Q: What is the target?

A: The protein component of ribonuclease P, the enzyme that trims precursor tRNAs, from Ferroacidibacillus organovorans. Every structure and binding effect here is a computed prediction, not an experimental measurement.

Q: The target sequence is: MMMSVLTRMTLRGHRMRSNREFRFVFTRGRSQANKYYVLYVTPKQKSEPSKIGLSVSKKVGNAVIRNRVKRILREILRQRIPRFSEGYDIVIIARKDASAISFRESEAAIDALLKRIKLI

The starting design, an 88-residue minibinder, is: DDADELRRRIVRGLRDARRAAHAADDDDDDDDVEDEARALINRLRERDSPKARIILDFLASNMASMMNNGDLKLFRRALRVLARRLDQ

Predicted structure:
């Protein structure tokens, strides 16, 4: 059985899954937004792994398009998590226009938000 | 008590919003729902009253589900119900 190295190395252990995790970030988190994304962030203890929650509603597109947007966001965050100075819980909401941009445009849009909220 | 009454008024308002959203078969613009949600969350946090905390807990507890699974027309109407409760 060959395991996918990419699958094993991605956001394993960094996925936000429970409603309580989302609720905490929406209640307590700082937020930044641009044309493509809204970002909510709360800090956590240094020793705790960062968690990433994604919200991509049906207005963004069909299931294929939504899954593409999610995969793009997961890869962008996977590359950035090792660079964070602290642990963070992060929720990213994709806006309608996120479906129409490239990976590199998505990177620029996410990096702009991460810089404004001072995670990078 | 007052917190229970507020919660009941919120639930009634959301029930009416659900009915209105089903009856309205229009081209409602949902591009700004994320902005409305963010603005309301900020208002609730800045107000920081017992009433605002109840409304914020309600919004934050339901936000992921409504964004991912729900009707965004309903969500936008729900945001307006919650904002009205804050102003009253």
């Amino acid at each position: 059985m060959m395991m996918s190295v990419l699958t094993r190395m991605t956001l394993r252990g960094h996925r936000m899954r429970s409603n309580r995790e989302f609720r905490f970030v929406f209640t307590r988190g700082r937020s930044q937004a641009n044309k493509y994304y809204v970002l909510y962030v709360t800090p956590k203890q240094k020793s705790e792994p960062s968690k990433i929650g994604l919200s991509v509603s049906k207005k963004v597109g069909n299931a294929v398009i939504r899954n593409r947007v999610k995969r793009i966001l997961r890869e962008i965050l996977r590359q950035r998590i090792p660079r964070f100075s602290e642990g963070y819980d992060i929720v990213i909401i994709a806006r309608k226009d996120a479906s129409a941009i490239s990976f590199r445009e998505s990177e620029a849009a996410i990096d702009a938000l991460l810089k404004r909220i001072k995670l990078i | 008590d007052d917190a229970d009454e507020l919660r009941r008024r919120i639930v009634r308002g959301l029930r009416d919003a659900r009915r209105a959203a089903h009856a309205a078969d229009d081209d409602d613009d949902d591009d700004d729902v994320e902005d409305e949600a963010r603005a309301l969350i900020n208002r609730l946090r800045e107000r920081d009253s017992p009433k605002a905390r109840i409304i914020l807990d309600f919004l934050a507890s339901n936000m992921a589900s409504m964004m991912n699974n729900g009707d965004l027309k309903l969500f936008r109407r729900a945001l307006r119900v919650l904002a009205r409760r804050l102003d009253q």

What is the site like?

A: A target helix carrying F22, R23, F26 and T27 lies beside strands bearing S31, V38, Y40 and I93, with basic K59, R95 and K96 nearby. The binder meets them mainly with its second and third helices. Each trial mutates the best binder so far, called the template, which changes only when a variant beats it.

Q: The first trial is M63I. In the binder's third helix, M63 rests against the target's F26 and Y40. Does binding get worse or better?

A: Much worse, most likely, and no reliable binding pose emerges. Flexible methionine can mould itself to aromatic rings, which the shorter, branched isoleucine probably cannot do here.

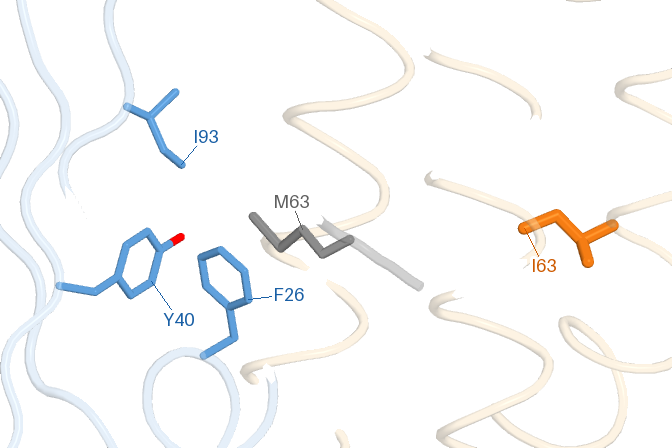
M63I overlaid on the template pose by target F26, Y40 and I93, with the old side chain gray, the new one orange and target residues blue. Here and below, any dashes link polar atoms that lie close in one sampled model; the text goes by what most predictions agree on, which may be fewer bonds.

Q: Binder D30, in the second helix, touches the target's K59 and makes a backbone hydrogen bond with it. Does D30W disrupt the association?

A: Yes, it is predicted to be badly disrupted, leaving the pose uncertain. A bulky, uncharged ring seems a poor partner for this lysine.

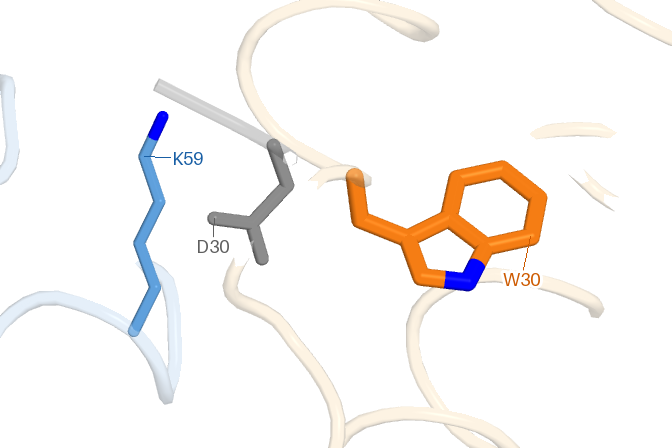
D30W overlaid on the template pose beside target K59.

Q: Binder R38 hydrogen-bonds to the target's S31 and lies along Q32 and A33, while binder L56 leans on target T27. Does R38T with L56H weaken the interaction?

A: Yes, severely in the prediction, with no trustworthy arrangement. Threonine lacks arginine's reach and histidine is more polar than leucine, so either could be responsible.

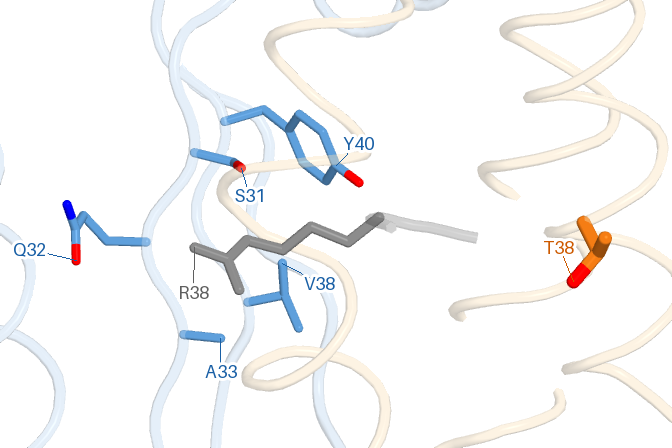
R38T overlaid on the template pose near target S31, Q32, A33, V38 and Y40.

Q: Binder S61 has a backbone hydrogen bond with the target's N19, and M63 sits on target F26 and Y40. Is the S61G, M63K variant a poorer binder than the template?

A: Yes, it is expected to be far poorer, and its placement is unclear. Lysine puts a charge against aromatic rings on an already basic target, and glycine may loosen the helix.

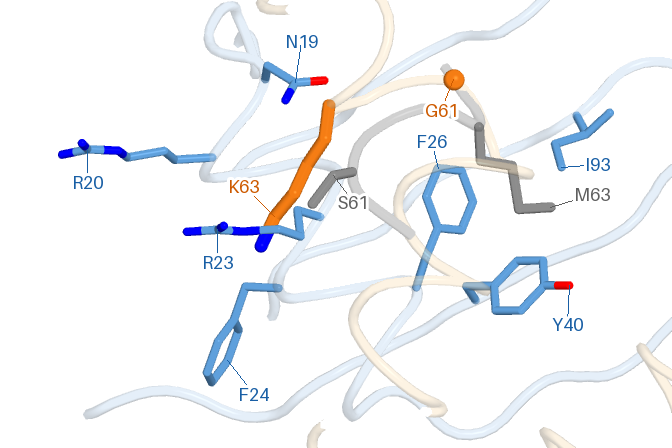
S61G and M63K overlaid on the template pose near target N19, R23, F26 and Y40.

Q: Binder D30 contacts the target's K59, and binder E34 forms a salt bridge with that lysine while touching target V38. Which binds more strongly, D30G with E34D or the template?

A: The template, by the prediction. G30 keeps the backbone hydrogen bond but no longer nestles against K59. D34 still touches V38, but its salt bridge moves to target R95, and binder R38 loses its bond to the target's S31 backbone. The weaker hold on K59 may be the cost.

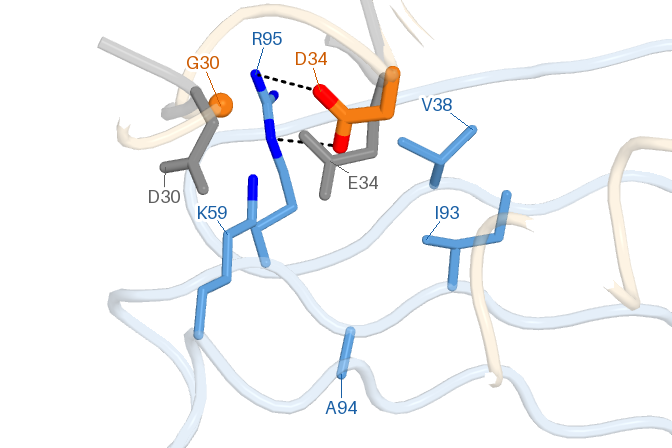
D30G and E34D with target V38, K59 and R95.

Q: Binder D35 pairs with the target's R95, and binder R38 bonds to target S31. Does D35Q with R38L gain or lose affinity?

A: It loses a great deal of predicted affinity, and no convincing complex forms. Glutamine gives up the charge and leucine the side-chain hydrogen bonds, but their effects cannot be separated.

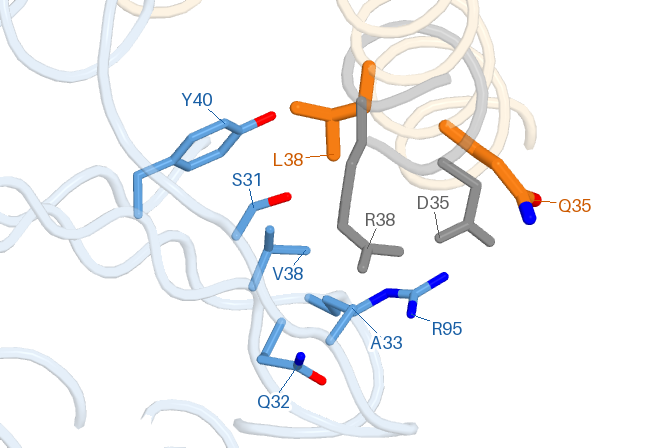
D35Q and R38L overlaid on the template pose near target S31, Y40 and R95.

Q: What about E34S, at the binder glutamate that touches the target's V38 and bridges to K59? Is binding worse or better?

A: Very likely much worse, with the docking in doubt. Serine is short and neutral, so it presumably cannot replace that salt bridge.

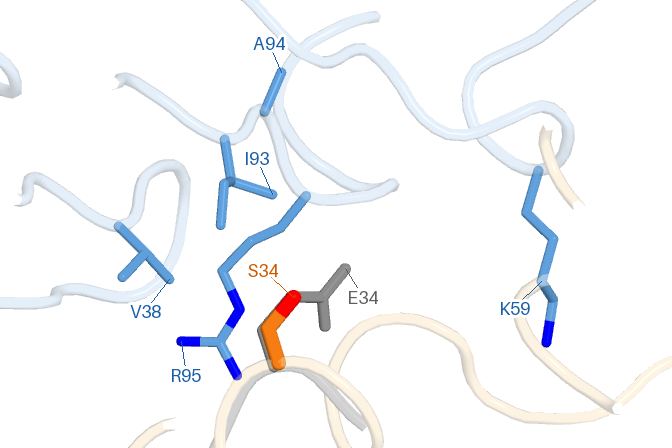
E34S with target V38, K59 and R95.

Q: Binder S61 has its backbone bond with the target's N19, and binder M67 only grazes target S55, S57 and I93. Does S61G with M67V disrupt the association?

A: Yes, the modelled association suffers greatly and has no dependable geometry. Glycine and valine both favor helices less than the residues they replace, so the third helix may be destabilized. Neither is tested alone.

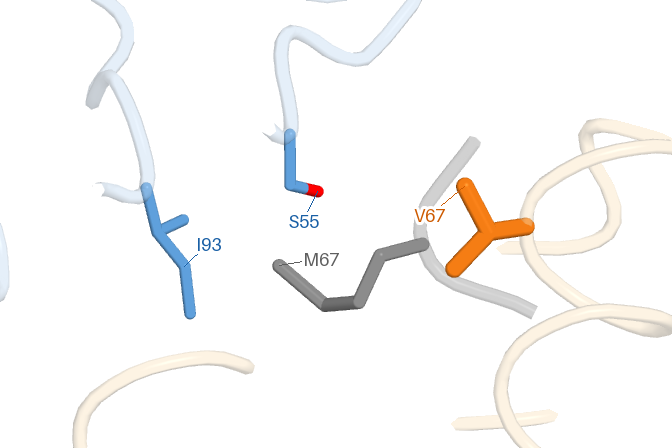
M67V overlaid on the template pose near target S55 and I93.

Q: Now take E34D by itself, again at the binder's contact with target V38 and K59. Does it weaken the interaction?

A: Yes, the prediction is far weaker, without a settled pose. Aspartate keeps the charge but is one carbon shorter, suggesting that reach to K59 matters too. The contacts do not explain why it does less harm alongside D30G.

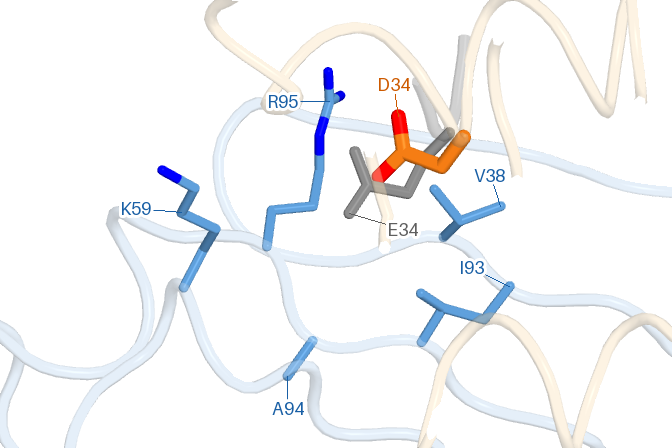
E34D with target V38, K59 and R95.

Q: Binder D31 forms a salt bridge with the target's K96, and binder A37 just brushes target Y40. Is the D31Y, A37W variant a poorer binder?

A: Yes, far poorer by prediction, and it cannot be placed reliably. Tyrosine removes a charge pair, while tryptophan may not fit where alanine does.

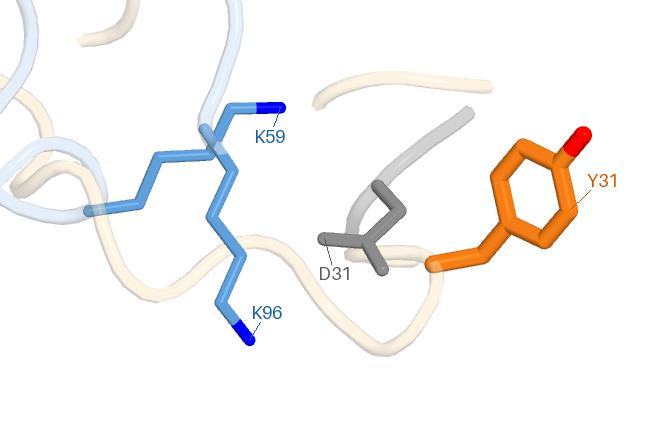
D31Y overlaid on the template pose near target K59 and K96.

Q: D31E changes that same binder partner of the target's K96. How does it rank against the template?

A: They look equivalent in the prediction, so the template stays. E31 loses the K96 salt bridge and only skims target K59. Perhaps a negative charge near these lysines is enough in this design.

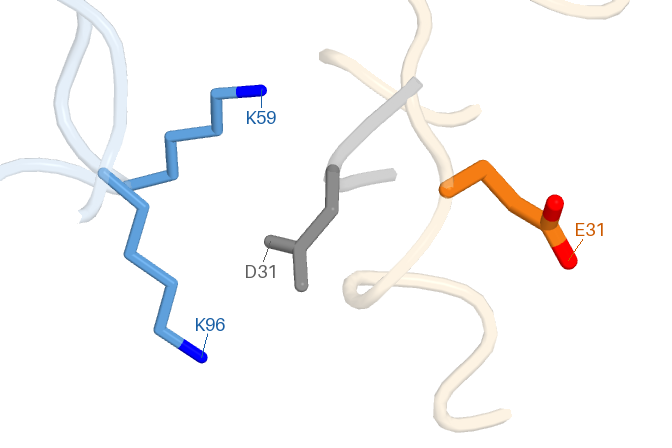
D31E with target K59 and K96.

Q: And D30E, where the binder's aspartate touches the target's K59 and shares a backbone hydrogen bond with it? Does it gain or lose affinity?

A: It gains predicted affinity and becomes the template. E30 forms a salt bridge with K59 and a hydrogen bond with target S57, probably thanks to its extra reach. Binder D31 now also pairs with K59, and binder D29 with target K96. The gain comes even though binder D57 loses its salt bridge to target R23, and binder R38 and R45 lose bonds to the target's S31 and G29 backbones.

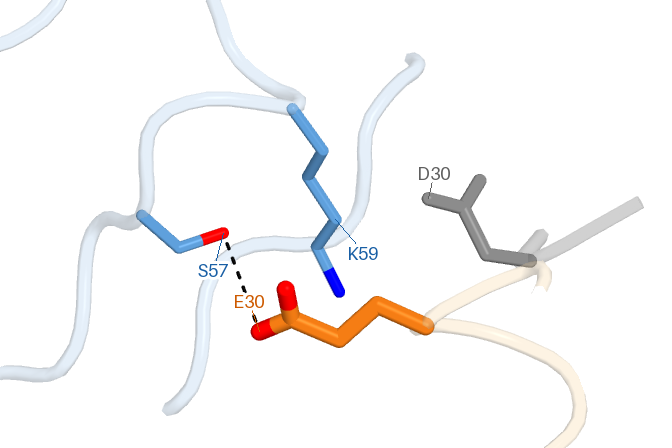
D30E with target S57 and K59.

Q: Binder A60, in the third helix, sits against the target's R23, F26 and T27. Is binding worse or better with A60V?

A: Much worse, most likely. V60 keeps R23 and F26 but loses T27. Elsewhere, target Y40 trades contact with binder I41 for M63, and binder R45 shifts a backbone bond from target T27 to G29. The larger side chain seems to push the helices out of their close fit.

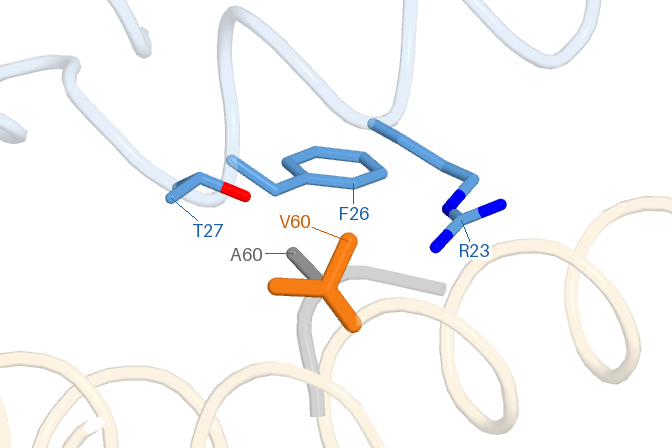
A60V with target R23, F26 and T27.

Q: In this template, binder R38 hydrogen-bonds to the target's S31 and lies against Y40. Does R38Y disrupt the association?

A: Yes, heavily according to the prediction, which yields no clear pose. A rigid ring probably cannot copy the way arginine runs along the surface and donates a hydrogen bond at its tip.

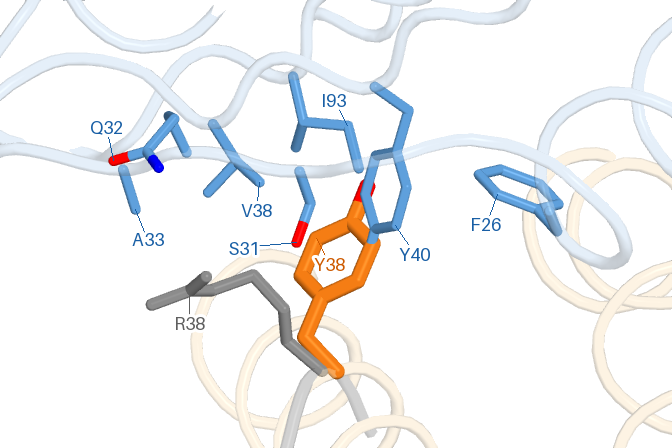
R38Y overlaid on the template pose near target S31, V38 and Y40.

Q: Binder D57 now hardly meets the target's T27, while binder A60 fits against target R23, F26 and T27. Does D57N with A60Y weaken the interaction?

A: Yes, it is computed to be far weaker, with an unresolved binding mode. Since even valine does badly at position 60, crowding by tyrosine is plausible, though the lost charge could contribute.

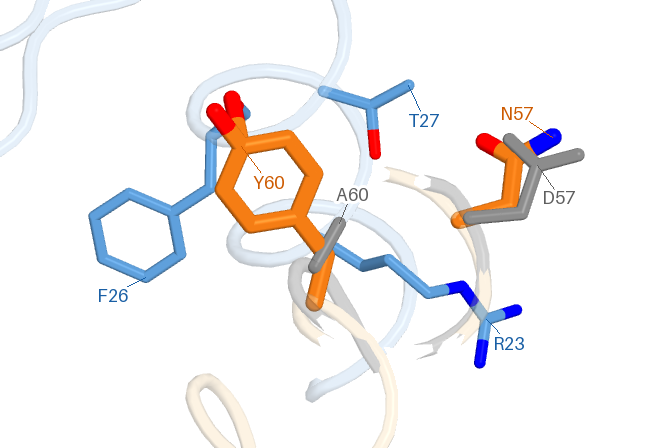
D57N and A60Y with target R23, F26 and T27.

Q: Binder D31 now bridges to the target's K59, touches R95 and bonds to the K96 backbone. Binder R45 lies on target R28 and bonds to the backbones of T27 and R28. Is the D31E, R45Y variant a poorer binder?

A: Yes, it is predicted to be much poorer and lacks a credible pose. Tyrosine is unlikely to reproduce arginine's multiple hydrogen bonds. D31E is neutral in the earlier template, but D31 does more here, so both mutations remain suspect.

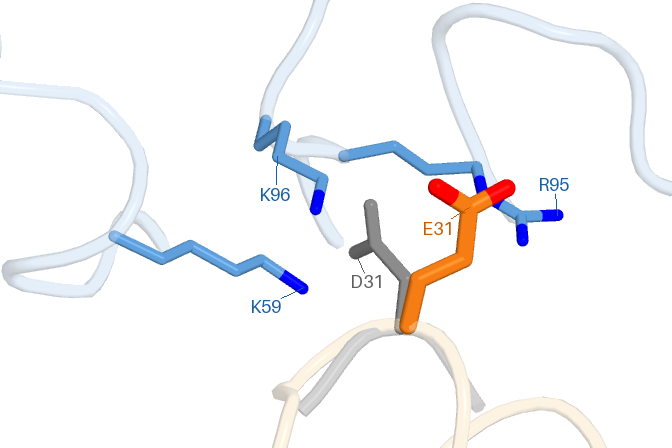
D31E overlaid on the template pose near target K59, R95 and K96.

Q: R45Q alone changes that binder contact with the target's T27 and R28. Which binds more strongly, variant or template?

A: The template appears far stronger, and the variant's modelled position is unreliable. Glutamine can donate hydrogen bonds, but it probably lacks the length and charge to hold the backbone carbonyls at the end of the target helix.

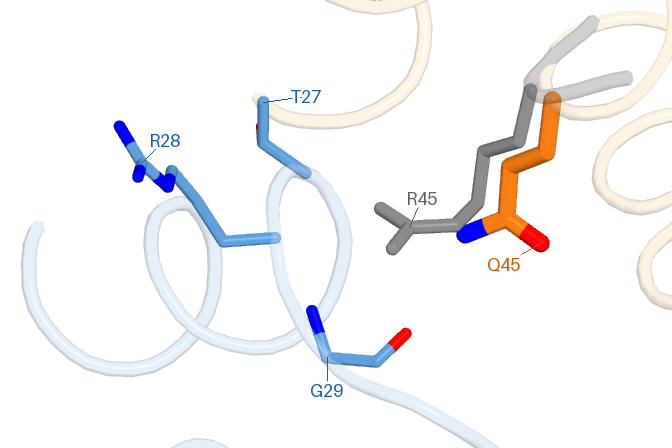
R45Q overlaid on the template pose near target T27, R28 and G29.

Q: In the binder's third helix, P50 makes no steady target contact, and N68 now only lightly touches the target's R17, N19 and F22. Does P50V with N68M gain or lose affinity?

A: It gains affinity in the prediction and becomes the template. M68 settles against R17 and F22, V50 still has no lasting contact, and binder A60 loses touch with target R23. Methionine plausibly suits the aromatic ring and arginine's hydrocarbon stem better than asparagine does, but valine could help through the fold, so the credit stays with the pair.

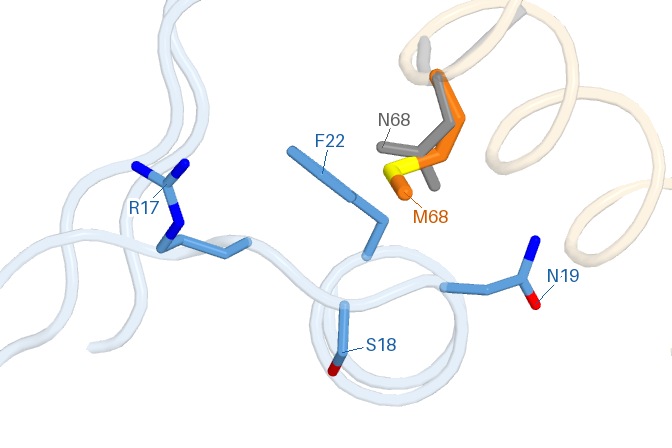
N68M with target R17, S18, N19 and F22.

Q: Which design is best overall?

A: The one carrying D30E, P50V and N68M, which has a confidently modelled interface and is predicted to bind far better than the start.

Its sequence is: DDADELRRRIVRGLRDARRAAHAADDDDDEDDVEDEARALINRLRERDSVKARIILDFLASNMASMMMNGDLKLFRRALRVLARRLDQ

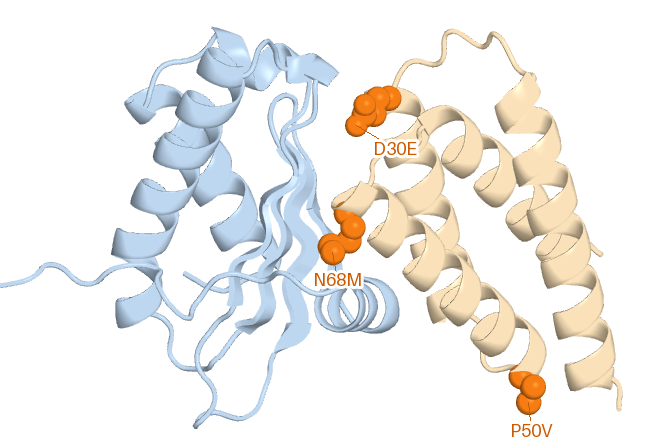
The final complex, with the target pale blue, the binder pale orange and side chains that differ from the start as orange spheres.

Q: What does this target want from a binder?

A: The predictions favor acids facing the target's K59, R95 and K96: long glutamates at binder positions 30 and 34, supported by aspartates at 29, 31 and 35. They favor arginines at 38 and 45, bonding to target S31 and the backbone around R28. Against the target's F22, F26 and Y40, the preferred binder surface is nonpolar, with I41, a small alanine at 60 and flexible methionine at 63, as well as at 67 and 68, where the evidence comes from paired mutations. They argue against shortening E34, replacing either arginine, enlarging A60, putting a bulky ring at 30, or placing a branched or charged side chain at 63.